The target was a minor tail protein, or possibly one domain of such a protein. The binding site lay across its strands and the loops and helices beside them, and the binder was a 94-residue minibinder.

Target sequence: MGDRTNVGVVMRGSNGQEKLGILWVYSHWGLPGITASIAKALDNAKGRWDDDMYGQRIFVQSIMEAGGMEGSSELGGGLSFNFIADNEHKLWVADFYDQTMYLFPEYSGGLDTPEPLVATSFQNFVTKYLK

Starting binder: MSKELKKLAKEVGEKSAERLKPILKEKGVRLEEVNPVHIVTDFEGKYYDVLMKVLRDDPSKLPITVRLEFPLSATKEEIVEALIKQFLKNLDNE

On the target, the site ran from an acidic stretch (D50, D51, D52), past Y97, D98, Q99 and T100, to a strand carrying A119, T120 and S121 and a helix carrying N124, K128 and Y129. All structures and effects on binding described here came from computer prediction, not from experiments. Each design was made from the best one so far, called the parent, and compared with it.

The first design carried V29I, N35T and R67K. The binder's V29 and N35 had no steady contact with the target, while R67, on the third strand, hydrogen-bonded to the backbone of target Q99. Predicted binding improved, and all three mutations were kept. K67 formed a salt bridge with target D50 and a hydrogen bond to Q99, though the binder's K53 and T65 lost hydrogen bonds. Pairing lysine with the acidic loop may have helped, but its effect was not isolated.

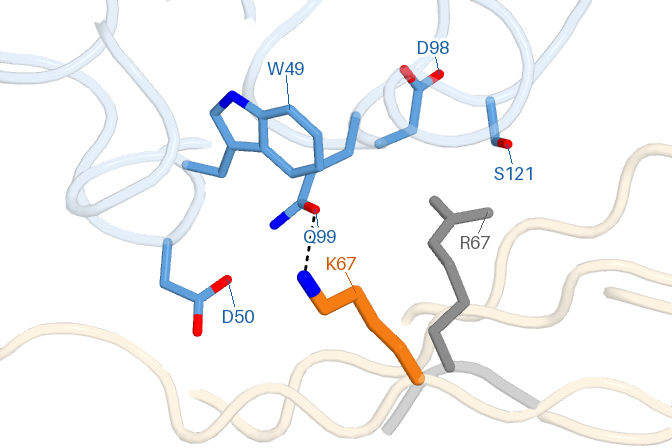
R67K near target D50 and Q99, with the old side chain in gray, the new one in orange and target residues in blue. Here and below, any dashes link polar atoms that lie close in one sampled model; the text counts only contacts that most of the models share.

Next came H38K and F43V. On the binder's first strand, H38 lay against target D98 and hydrogen-bonded to T100, while F43, in a loop, rested on target T120, N124 and K128. The modelled interaction became far weaker, with no reliable placement of the binder. Valine probably could not cover the same surface as a phenyl ring, and lysine may have been a poor match for histidine's compact geometry.

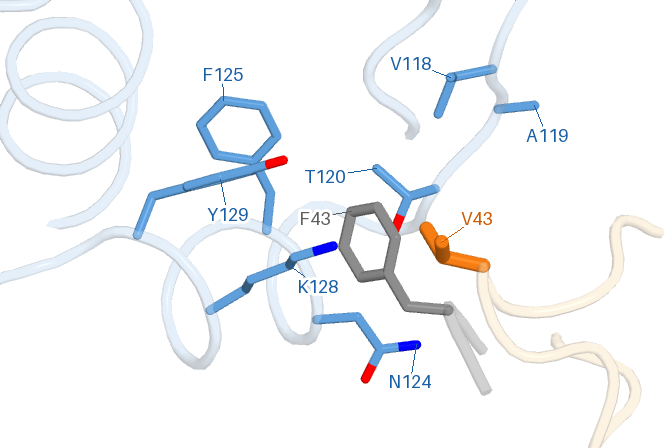
F43V beside target T120, N124, K128 and Y129.

P36L and L55A changed a binder proline touching target Y97 and a leucine touching target Q17. This design outperformed its parent in silico and replaced it. L36 reached both Y97 and D98, A55 made no lasting contact, and the binder's T35 gained hydrogen bonds to Y97 through its backbone and side chain. Proline lacks a backbone NH and fits strands awkwardly, so removing it may have let this strand settle against the target.

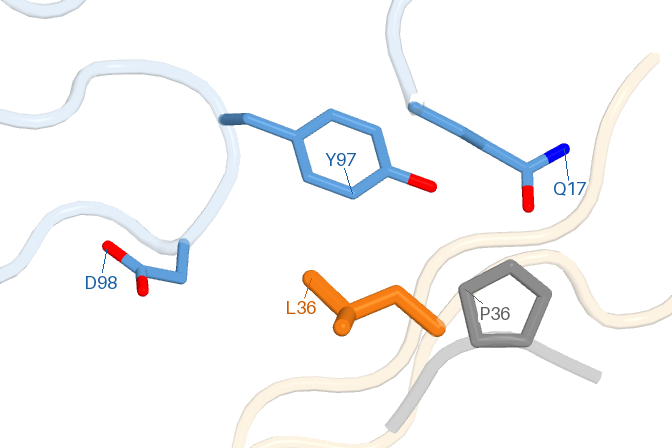
P36L with target Q17, Y97 and D98.

H38Y and L51Y put tyrosines on neighbouring binder strands, where H38 met target D98 and T100 and L51 leaned on target Q99. Predicted binding fell sharply, and no convincing complex emerged. The larger rings may have crowded the middle of the interface.

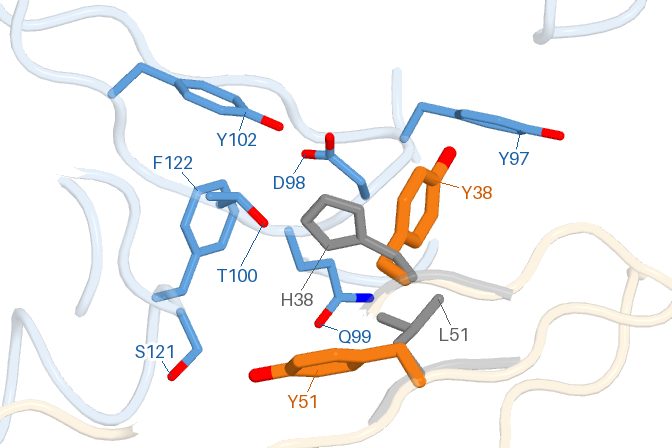
H38Y and L51Y overlaid on the parent's pose, near target D98, Q99 and T100.

Another pair of tyrosines, F43Y and K67Y, replaced the binder's ring on target T120, N124, K128 and Y129 and its lysine bonded to D50 and Q99. The design underperformed badly in silico. Y43 touched only V118 and K128 on the target, while Y67 turned to S121 and Q123, hydrogen-bonding to the serine. These new contacts apparently could not make up for the lost salt bridge and the altered fit against the helix.

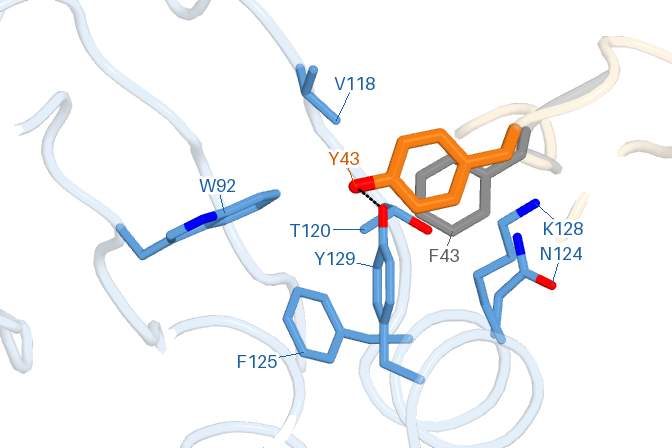
F43Y among target V118, T120, N124, K128 and Y129.

L36K and K53I swapped the character of two binder positions. L36 covered target Y97 and D98, while K53 lay along Y97, hydrogen-bonded to its backbone and formed a salt bridge with target D52. The pair was predicted to weaken binding greatly, leaving the binder's position uncertain. Isoleucine cannot make lysine's polar bonds, and a charge at 36 may have suited the tyrosine ring less well.

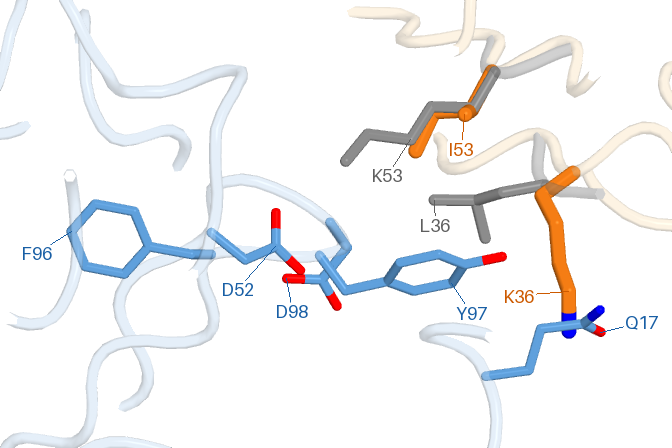
K53I and L36K superimposed on the parent's pose, with target D52, Y97 and D98.

D49I, L51V and L62Q were tried together. The binder's D49 hydrogen-bonded to target S121 and N124, L51 touched Q99, and L62 touched D51. Predicted binding was greatly reduced, and the model found no dependable arrangement. Losing the aspartate's hydrogen bonds was a plausible cause, although either leucine change could have contributed.

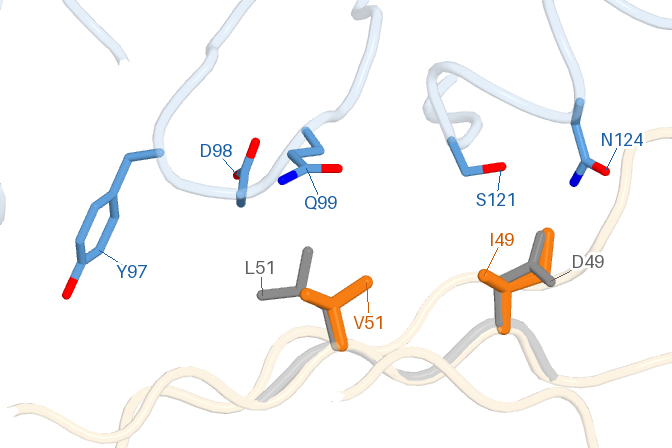
D49I and L51V placed on the parent's pose, near target Q99, S121 and N124.

H38Y returned, now with Y47F. The binder's H38 still engaged target D98 and T100, whereas Y47 had no regular partner on the target. The modelled interaction was much weaker, without a trustworthy binding mode. Since Y47 lay off the interface, suspicion fell mainly on the loss of histidine, though an effect of Y47F on the binder's fold remained possible.

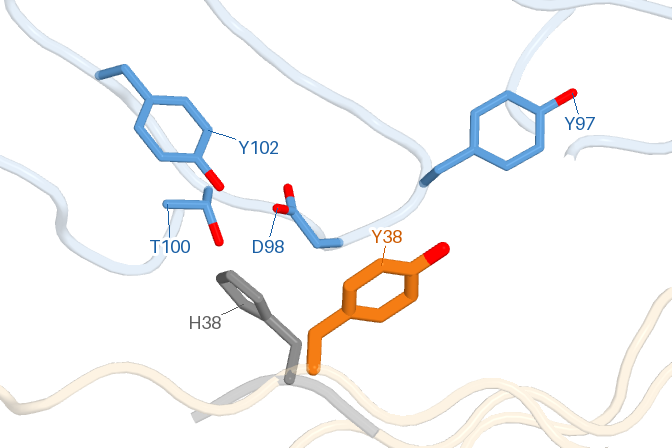
H38Y beside target Y97, D98, T100 and Y102.

The next design combined H38N, L51R and K53R, at binder positions facing target D98 and T100, Q99, and D52 and Y97, respectively. It fell far below the parent in silico and could not be docked with confidence. Asparagine can hydrogen-bond and arginine keeps lysine's charge, so similar chemistry was seemingly not enough, or the arginine at 51 was too disruptive.

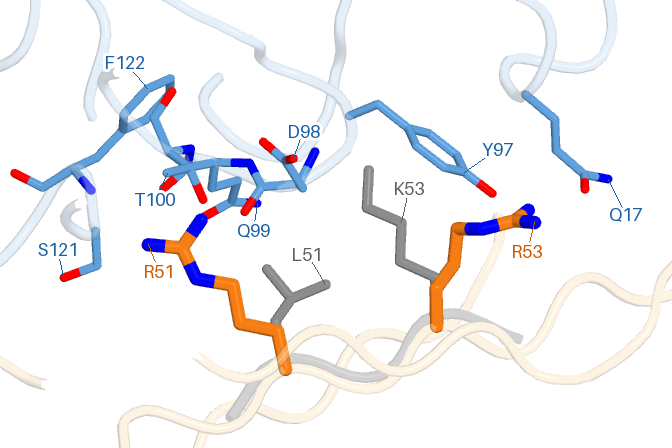
L51R and K53R laid over the parent's pose, with target Y97, D98 and Q99.

F43Y was then paired with K67E, altering the binder's ring against the target helix and the lysine that bridged to target D50. Predicted binding dropped steeply, and no clear pose remained. Glutamate would have brought like charges together at D50, while the added hydroxyl at 43 may also have fitted poorly.

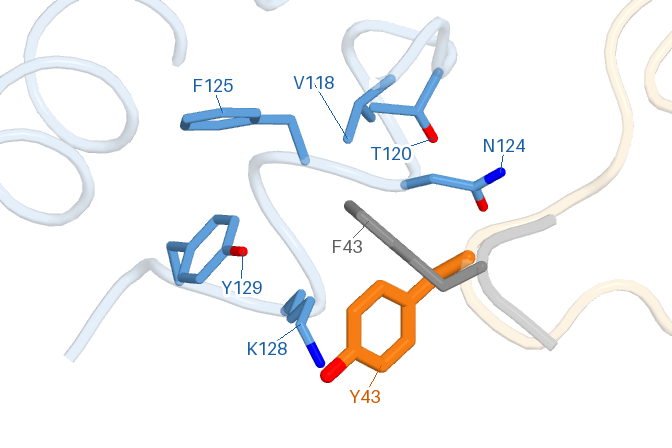
F43Y on the parent's pose, near target T120, N124, K128 and Y129.

T35Y, L36T and F43S changed the binder residues that hydrogen-bonded to target Y97, covered Y97 and D98, and sat on the patch around target K128. The modelled interaction weakened drastically, and the binder had no well-defined position. Two hydrophobic side chains had become small and polar, probably giving up packing in separate parts of the site.

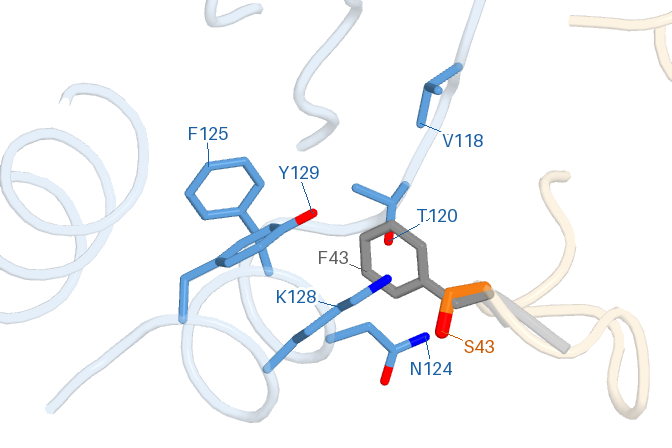
F43S with target T120, N124, K128 and Y129.

In P22E, T35N and L36G, a binder helix proline with no steady target contact changed along with the two residues beside target Y97. Predicted binding was reduced. E22 stayed clear of the target, N35 only grazed N15, Q17 and Y97, and G36 scarcely reached Y97. The looser hold on this tyrosine was the likeliest explanation.

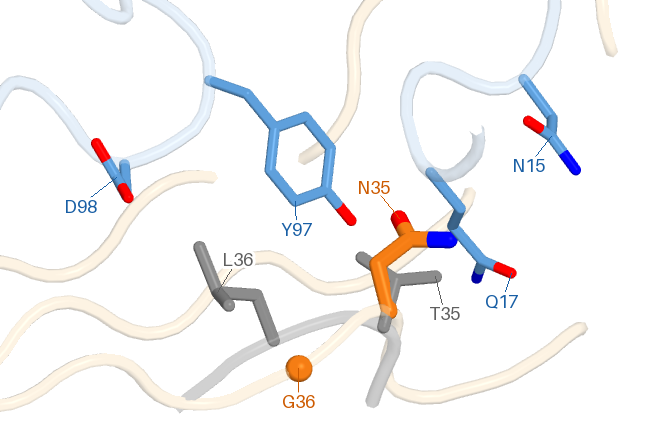
T35N and L36G near target N15, Q17, Y97 and D98.

F43M and L62R replaced the binder's phenylalanine at the target helix and its leucine against target D51. These mutations were predicted to weaken binding, though the complex held together. M43 kept target T120, K128 and Y129 but lost N124, and R62 added a salt bridge with D51. Flexible methionine may have been only a partial substitute for the ring, and the new charge pair did not yield a net gain.

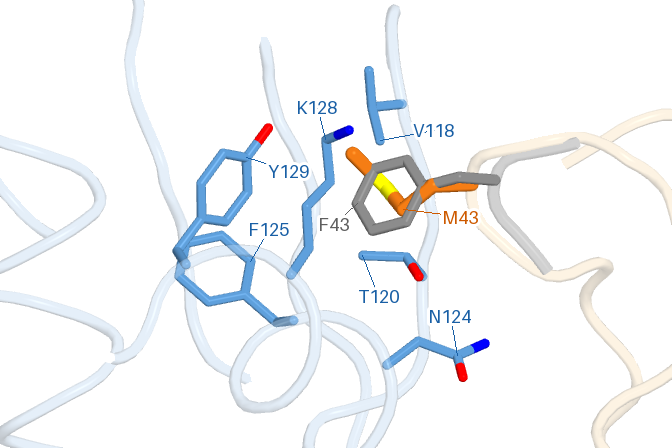
F43M against target T120, N124, K128 and Y129.

F43E came with K53I, changing the binder's contact around target K128 and its links to target D52 and Y97. In silico, the design underperformed by a wide margin and had no credible pose. Glutamate might in principle have paired with K128, but this patch seemed to need hydrophobic cover, and the polar bonds of K53 were given up too.

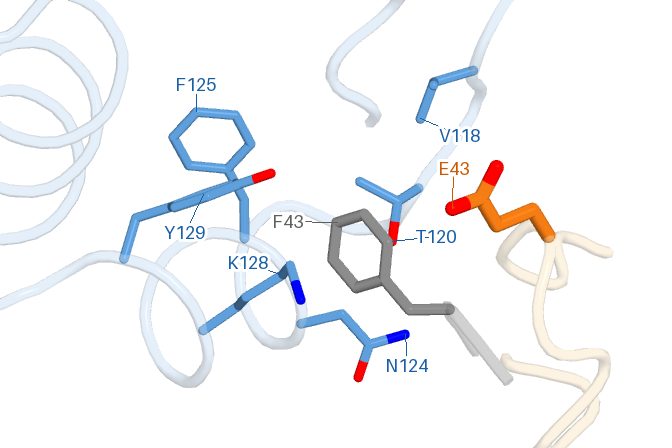
F43E mapped onto the parent's pose, beside target T120, K128 and Y129.

D42Y and D49S involved a binder loop aspartate that just brushed target N124 and the strand aspartate that hydrogen-bonded to S121 and N124. Predicted binding was much reduced, with the binding mode unresolved. Serine was perhaps too short to maintain those bonds, although the bulky tyrosine at 42 could also have interfered.

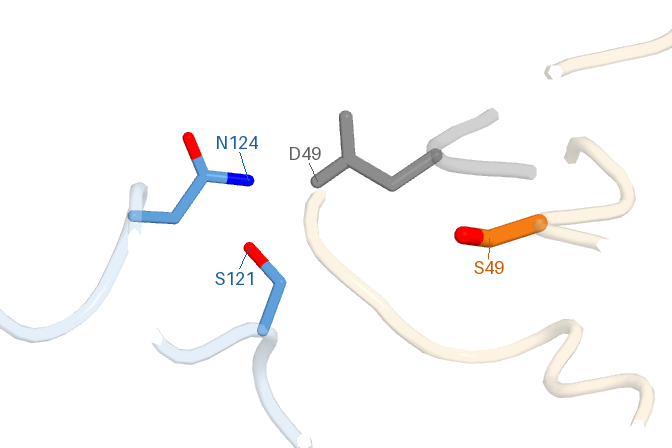
D49S with target S121 and N124.

P22E appeared again, this time with E32D. Neither binder residue touched the target consistently in the parent. The modelled interaction got stronger, and this became the new parent. Both new residues remained off the interface, while the binder's L51 picked up a contact with target D98. The contacts offered little explanation, though removing a helix proline might have steadied the binder.

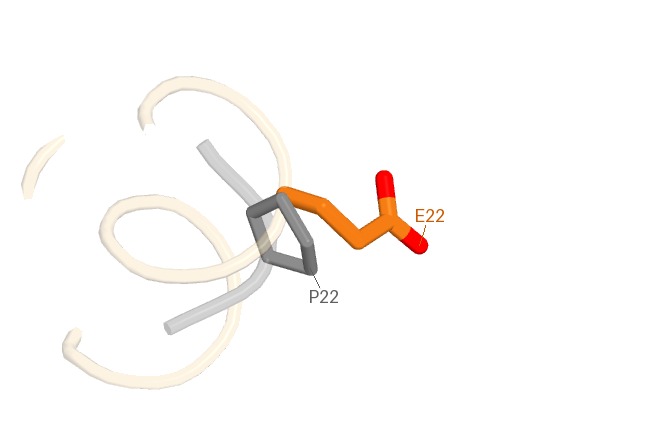
P22E, with no target residue close enough to be drawn.

R30A, L31R and E33R changed the binder's loop and the start of its first strand, where none of the three had a stable target contact. They were predicted to strengthen binding and were carried forward. A30 and R31 made no steady contact, and R33 only skimmed target Q17. Direct contacts did not account for the gain; added positive charge near an acidic site was one possibility.

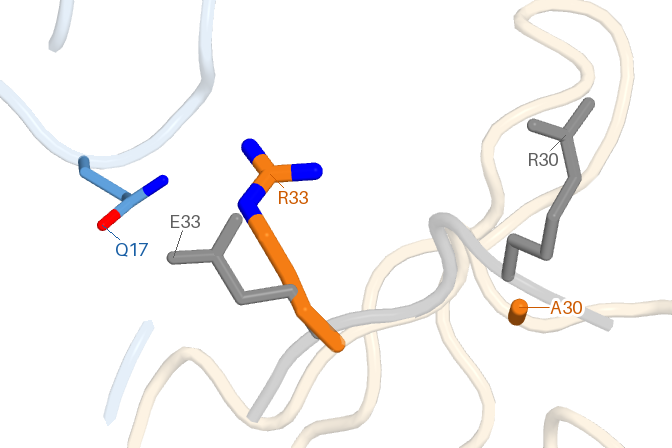
E33R and R30A, with target Q17.

T65I and K67Y altered the binder's third strand, where T65 rested on target D50 and K67 bonded to D50 and Q99. Predicted binding was reduced substantially. I65 hardly touched D50 or Q99, and Y67 again reached for target S121 and Q123, while the binder's T35 lost its side-chain hydrogen bond to Y97. As with the earlier K67Y design, abandoning the D50 salt bridge probably contributed.

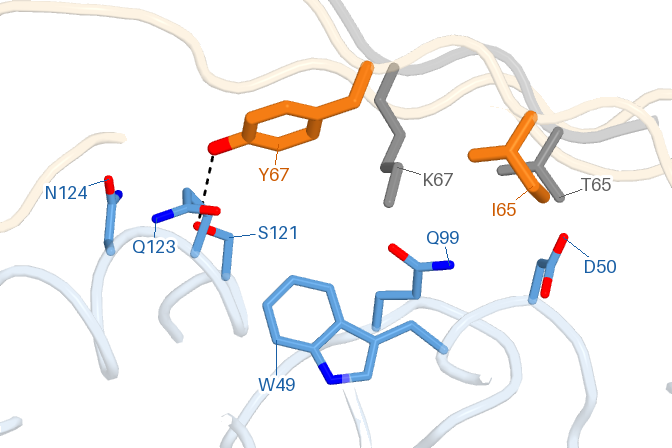
K67Y and T65I near target D50, Q99, S121 and Q123.

The best design overall was the one that added R30A, L31R and E33R to the inherited P22E, V29I, E32D, N35T, P36L, L55A and R67K. It far outperformed the starting binder in silico, and its interface was predicted with confidence.

Final binder: MSKELKKLAKEVGEKSAERLKEILKEKGIARDRVTLVHIVTDFEGKYYDVLMKVARDDPSKLPITVKLEFPLSATKEEIVEALIKQFLKNLDNE

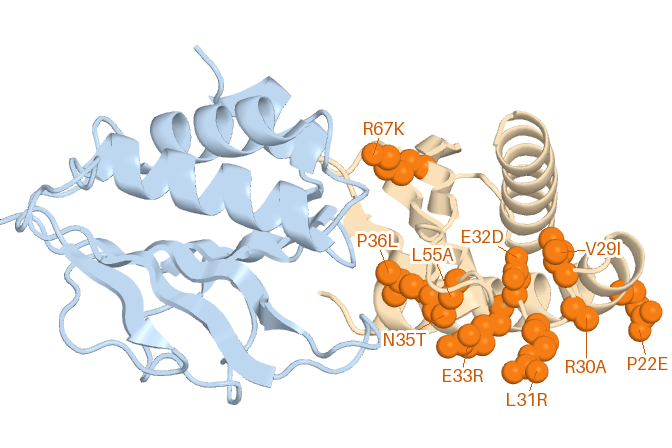
The final complex, with the target in pale blue, the binder in pale orange and side chains that differ from the start as orange spheres.

For this target, the predictions favored a sheet that mixed hydrophobic packing with well-placed polar groups. Around target Y97 and D98, that meant threonine at binder position 35 for hydrogen bonding, leucine at 36 for packing and lysine at 53 alongside the tyrosine. In the middle, they favored H38 bonded to target T100, L51 against Q99 and D49 bonded to S121 and N124, with the unvaried V40 on A119 and T120. The target's patch of T120, N124, K128 and Y129 was best served by phenylalanine at 43, and its acidic loop by a positively charged lysine at 67, supported by T65 and L62.

The predictions argued against replacing F43 or H38, even with similar residues, against losing the aspartate at 49 or the lysine at 53, against small or polar side chains at 36, and against tyrosine or glutamate at 67. Because mutations always came in groups, these preferences were inferences, best supported where several designs agreed. The predicted gains came from adjusting positions around those central contacts, including some that never steadily touched the target.